Mutating a minibinder against a tetratricopeptide repeat protein

The target is a tetratricopeptide repeat-containing protein from Enterobacterales.

Target sequence: MPGLNPLIISKINEANNLYKDGDIDGAVKSYITILDELDEAPGGRYKSTEARLIVMSLYKIYFSREDFLLAKKWAEEAFKFDVPERATSELINLGAAHLKLGEFNEAYECFLKAYEKGNQRAFREEDPVNRHGFNRHLRVI

Starting binder sequence: MTKEEIKEKLKEILKYIEENYDSLMELLKGPDGGMALSPLFDEVSAVADEAEEVDDLTEEEKEVVEYLKEFATGSIDALEKIKKILEK

Co-folded model of the target and the binder:
Amino acid sequence: MPGLNPLIISKINEANNLYKDGDIDGAVKSYITILDELDEAPGGRYKSTEARLIVMSLYKIYFSREDFLLAKKWAEEAFKFDVPERATSELINLGAAHLKLGEFNEAYECFLKAYEKGNQRAFREEDPVNRHGFNRHLRVI
Amino acid sequence: MTKEEIKEKLKEILKYIEENYDSLMELLKGPDGGMALSPLFDEVSAVADEAEEVDDLTEEEKEVVEYLKEFATGSIDALEKIKKILEK
């Protein structure tokens, strides 16, 4: 995992402050501005740990605001990074977005892949809604 | 993973934490309580869970694994304790 640039981390926390203070549009603009800057660096954004963190933050913002089409978009964007073999968060996030959009087969596929990689760990420290949805889907199927 | 692969990944995680301590602490103390670190927490918890099943860890290595699991929940205290172990 590439190292963290303190200047970029400081900008991320400024965006986090905007979000916490209720300035959602300002936070999103700040995150996008940072991503655009990271695209100009050698290797582009998909080689940046900071960009990967930002993409996950954008997913969480749109998911918590119930904008599930945009949440799905950013959940899909996360797969453009060099995702570790044992990583399950990206699959759980995409599956959760699919579930909220009523795309049940796609959600099931994501959750099954996450379960194959990490078993119970994949769901241990995630949103309880995502864990609850996966268990109900397994029982029906 | 093999025992040797798990031990190597523990070393890589600890080196990463040592090298990026101030940035990790800034994010943990930030307004989102470290939620931006969720991709790192995913990897740390995966390795820590597998390491719990390794039968030849030293007592210090077991302690480190326990702190890594706490760190992956967003614990500032755990990150501080890891740093103290690394300074030895």

All structures and outcomes here are computed predictions, and none has been checked by experiment.

Round 1. Leu40, in the binder's second helix, rests against target Met1. What is the verdict on Leu40Ile?

Prediction: Beneficial, and this becomes the working design. Ile40 keeps Met1 and adds target Thr49 and Leu53. Branching closer to the backbone probably fits this largely nonpolar patch better.

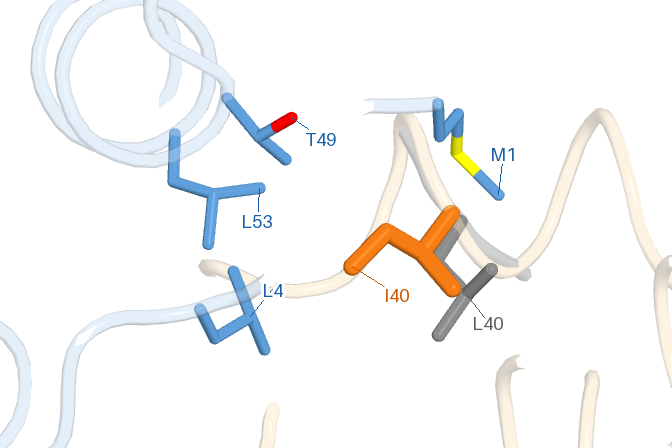
Leu40Ile, with the old side chain gray, the new one orange, and target Met1, Leu4, Thr49 and Leu53 blue. Dashes in these pictures mark polar contacts in a single prediction; the text follows the consensus of the predictions, so the two can differ.

Round 2. Ser23, in the binder's first helix, touches target Leu4 and Ile9, while Thr73, in the third, grazes target Glu125. Is Ser23Asp with Thr73Gly an upgrade?

Prediction: Yes, and both join the working design. Asp23 adds target Pro6, Gly73 makes no lasting contact, and binder Pro31 and Asp32 engage target Tyr19. Better seating of that binder loop may help, but neither mutation can be credited alone.

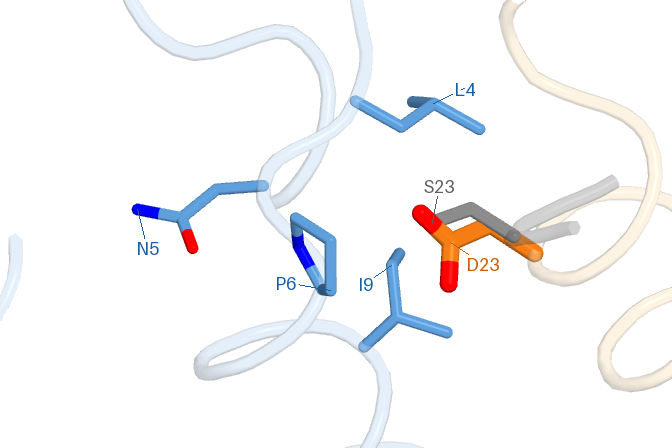
Ser23Asp beside target Leu4, Pro6 and Ile9.

Round 3. Ala36, in the binder's second helix, touches target Leu53, while binder Gly73 has no steady partner. Would Ala36Ser with Gly73Thr give a firmer modelled hold?

Prediction: No, a far weaker one. Ser36 keeps Leu53 and Thr73 finds no partner. The binder loop loses its contacts with target Tyr19, which may contribute.

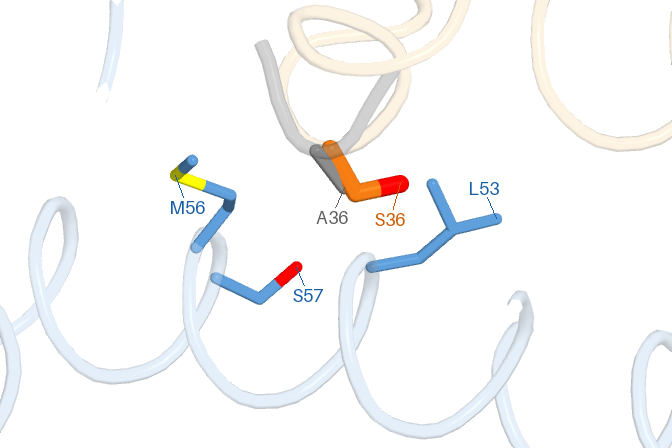
Ala36Ser beside target Leu53, Met56 and Ser57.

Round 4. In the binder's first helix, Tyr16 touches target Met1 and Pro2, hydrogen bonding to the latter's backbone, and Asp23 touches target Leu4, Pro6 and Ile9. Is Tyr16Phe with Asp23Pro worth making?

Prediction: Probably not; binding is expected to fall. Phe16 touches Met1 and Leu4 but lacks the hydroxyl for that bond. Pro23 loses Pro6 and may strain the helix. Either could be responsible.

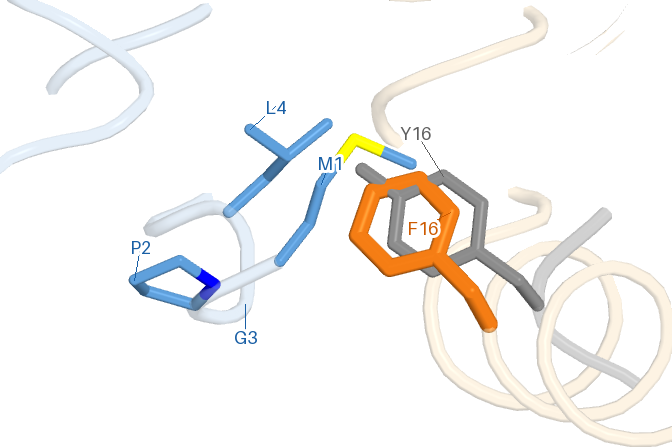
Tyr16Phe beside target Met1, Pro2 and Leu4.

Round 5. Glu43, in the binder's second helix, touches target Met1 and forms a salt bridge with Arg86. Binder Asp23 lies against target Leu4, Pro6 and Ile9. What is the verdict on Asp23Arg with Glu43Val?

Prediction: Detrimental. Arg23 adds a hydrogen bond to the Leu4 backbone, and Val43 touches target Met1 and Pro84. Losing the salt bridge may outweigh these gains.

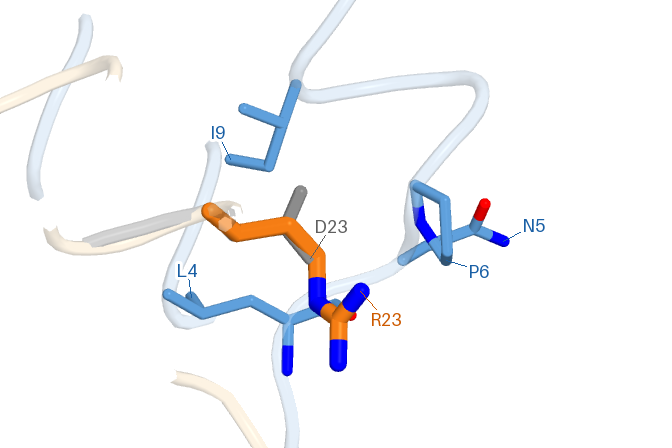
Asp23Arg beside target Leu4, Pro6 and Ile9.

Round 6. In the binder's second helix, Ile40 touches target Met1 and Leu53, and Asp42 hydrogen bonds to target Thr88 and Ser89. Is Ile40Leu with Asp42Glu an upgrade?

Prediction: No, a large downgrade, and the binder cannot be placed reliably. Leucine has already fared worse at position 40, and the longer glutamate may overshoot aspartate's hydrogen bonds.

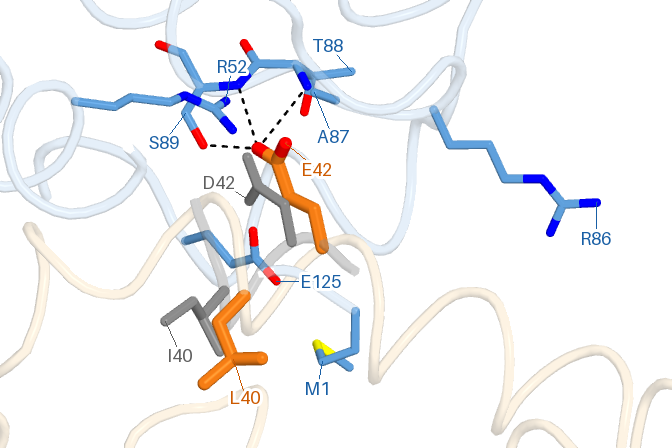
Asp42Glu and Ile40Leu beside target Met1, Ala87, Thr88 and Ser89.

Round 7. Binder Asp23 contacts target Leu4, Pro6 and Ile9, while Phe41, in the binder's second helix, has no steady target contact. Would Asp23Thr with Phe41Tyr tighten the modelled grip?

Prediction: No, it would loosen greatly. Thr23 keeps the same neighbours and Tyr41 brushes target Glu125, but binder Asp32 loses its bond to target Tyr19, and Ile40 leaves target Leu53. The binder's helices may have shifted.

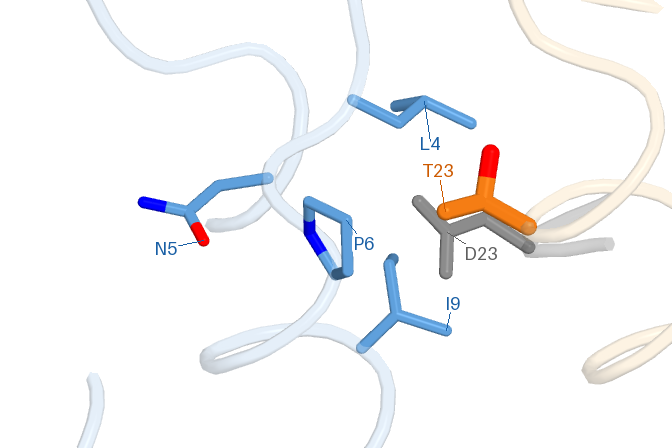
Asp23Thr beside target Leu4, Pro6 and Ile9.

Round 8. Binder loop residue Asp32 hydrogen bonds to target Tyr19 and touches Lys60. Glu50, in the binder's second helix, pairs with target Arg86. Is Asp32Trp with Glu50Gln worthwhile?

Prediction: Probably not; binding is predicted to drop sharply. Trp32 lies against target Tyr19, Lys60 and Ile61 without the hydrogen bond, and Gln50 touches Arg86 without the salt bridge. These positively charged sites probably prefer acidic partners.

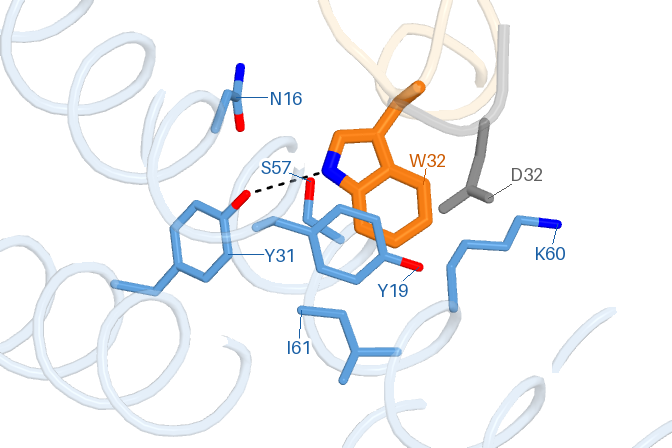
Asp32Trp beside target Tyr19, Lys60 and Ile61.

Round 9. Leu27, in the binder's first helix, touches target Ile9, and binder Ile40 touches target Met1 and Leu53. What is the verdict on Leu27Val with Ile40Thr?

Prediction: Highly detrimental. No dependable bound arrangement emerges. Shortening one side chain and making the other polar plausibly undermines the hydrophobic packing.

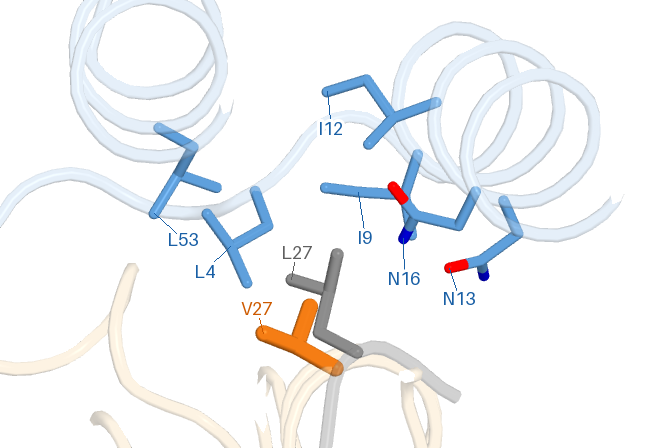
Leu27Val beside target Leu4, Ile9, Ile12 and Leu53.

Round 10. Glu26, in the binder's first helix, grazes target Asn13, and Ala72, in the third, grazes target Arg124 and Glu125. Is Glu26Phe with Ala72Ser an upgrade?

Prediction: No, a steep downgrade. Phe26 rests on Asn13 and Ser72 brushes Glu125. The binder loop loses contacts with target Tyr19 and Lys20, though the contacts do not clearly explain so large a fall.

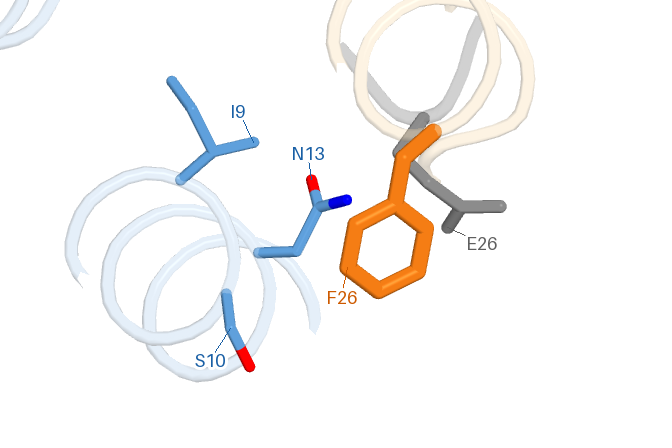
Glu26Phe beside target Ile9, Ser10 and Asn13.

Round 11. In the binder's second helix, Leu37 just reaches target Leu53, and Ser38 skims target Ser89. With Leu37Met and Ser38Glu, would the modelled binder hold more firmly?

Prediction: No, about as firmly as before, so neither is kept. Met37 stays peripheral, while Glu38 touches Ser89 and forms a salt bridge with target Lys60. Contacts lost from the binder loop may offset that gain.

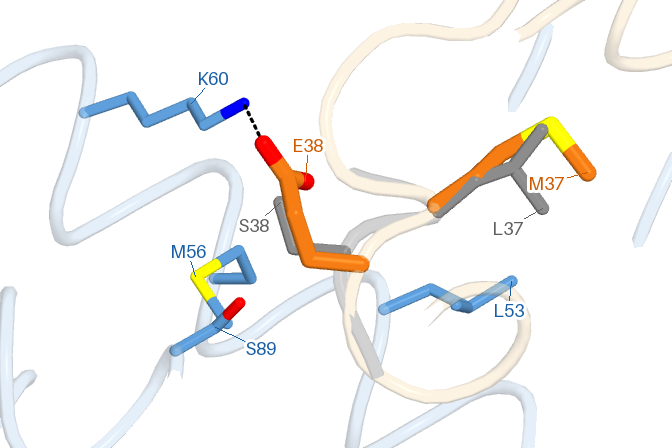
Ser38Glu and Leu37Met beside target Leu53, Met56, Lys60 and Ser89.

Round 12. Binder Asp23 touches target Leu4, Pro6 and Ile9, and binder Ala36 touches target Leu53. Is Asp23Val with Ala36Gln worth making?

Prediction: Probably, yes. Stronger binding is predicted, and both enter the working design. Val23 offers Leu4 and Ile9 a nonpolar surface. Gln36 keeps Leu53 and hydrogen bonds to target Asn16 and Ser57, which serine is presumably too short to reach. Either mutation may drive the gain.

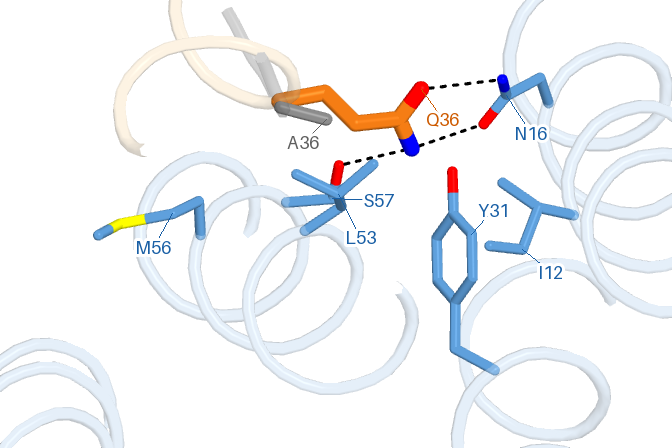
Ala36Gln beside target Asn16, Leu53 and Ser57.

Round 13. Binder Tyr16 touches target Met1 and bonds to the Pro2 backbone. Binder Asp42 hydrogen bonds to target Thr88 and Ser89 and pairs with Arg124. What is the verdict on Tyr16Val with Asp42Arg?

Prediction: Strongly detrimental. Val16 touches target Met1 and Leu4 but loses Pro2. Arg42 pairs with target Glu90, yet gives up Arg124 and the backbone bonds to Thr88 and Ser89, a site that probably suits a short carboxylate.

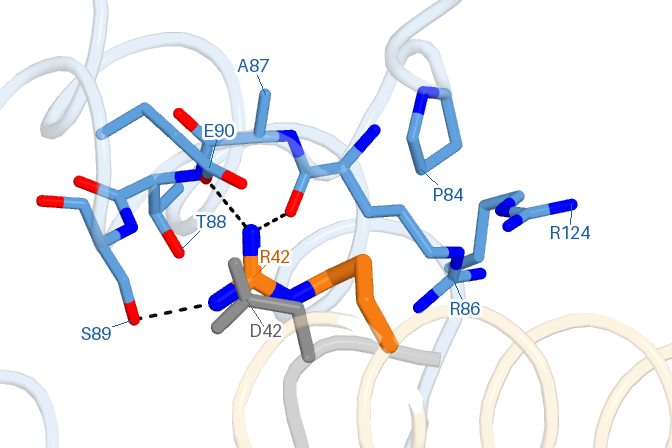
Asp42Arg beside target Thr88, Ser89, Glu90 and Arg124.

Round 14. Binder Tyr16 rests on target Met1 and hydrogen bonds to the Pro2 backbone. Is Tyr16His an upgrade?

Prediction: No, a downgrade. His16 keeps both interactions, so its contacts do not explain the result. The smaller ring may seat the binder differently, since binder Met35 loses target Met56 and Asn93.

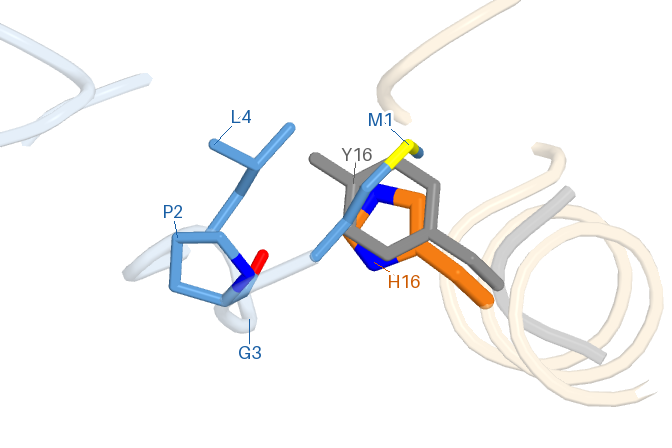
Tyr16His beside target Met1, Pro2 and Leu4.

Round 15. Binder loop residue Pro31 touches target Asn16, Tyr19 and Lys20. Ser45, in the binder's second helix, grazes target Arg121 and Arg124. Would Pro31Met with Ser45Glu give a firmer modelled hold?

Prediction: No, a weaker one. Met31 trades Lys20 for target Ser57, and Glu45 touches Arg121 without a salt bridge. Binder Asp32 loses target Tyr19 and Lys60, suggesting that proline's rigidity positions the loop.

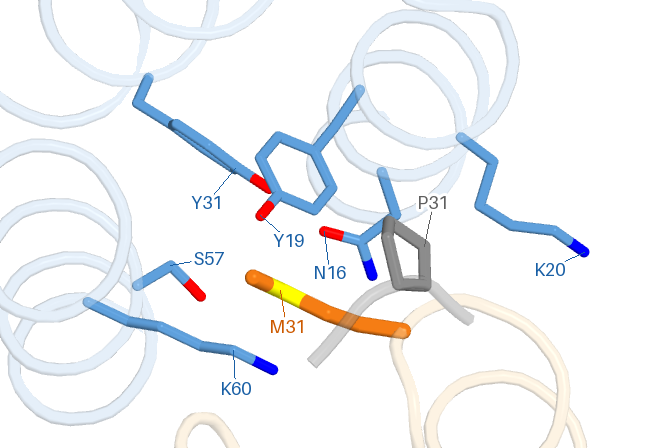
Pro31Met beside target Asn16, Tyr19, Lys20 and Ser57.

Round 16. Binder Glu26 now hydrogen bonds to target Asn13, and binder Ser38 skims target Met56, Ser89 and Arg124. Is Glu26Arg with Ser38Glu worthwhile?

Prediction: Probably not; much weaker binding is expected. Arg26 touches Asn13 without the bond, Glu38 rests on Met56, and binder Asp42 loses its salt bridge with Arg124. These polar losses may contribute, though neither mutation is isolated.

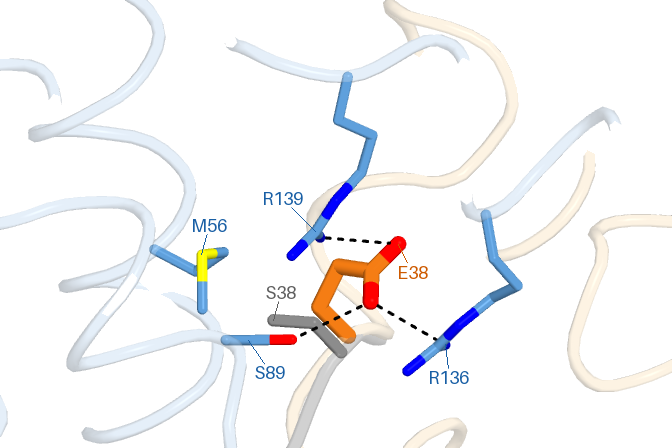
Ser38Glu beside target Met56, Ser89, Arg136 and Arg139.

The best design comes from round 12 and is predicted to bind far better than the start. It carries Ser23Val, Ala36Gln, Leu40Ile and Thr73Gly.

Final binder sequence: MTKEEIKEKLKEILKYIEENYDVLMELLKGPDGGMQLSPIFDEVSAVADEAEEVDDLTEEEKEVVEYLKEFAGGSIDALEKIKKILEK

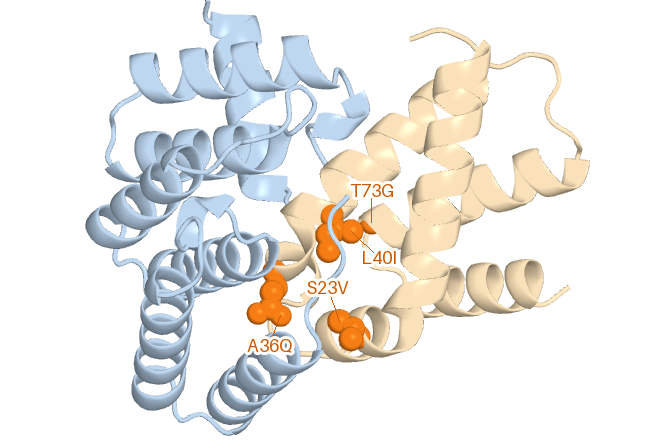
The final complex, with the target pale blue, the binder pale orange and the mutated side chains as orange spheres.

The predictions favor a binder that covers target Met1, Leu4, Ile9 and Leu53 with Tyr16 and the nonpolar Val23, Leu27, Pro39 and Ile40, while its Met35 lies across target Met56 and Tyr59. Only isoleucine over leucine at 40 and tyrosine over histidine at 16 rest on single mutations; the other preferences are inferred from contacts and paired changes.

Elsewhere on the binder, they favor a long amide at 36 for target Asn16 and Ser57, proline and aspartate at 31 and 32 for target Tyr19, a short acid at 42 for target Thr88, Ser89 and Arg124, and acids at 43 and 50 for target Arg86. They disfavor shrinking the hydrophobic side chains, replacing the binder's Tyr16, Glu26, Pro31 or Asp32, lengthening its Asp42, or removing negative charges that face the target's arginines.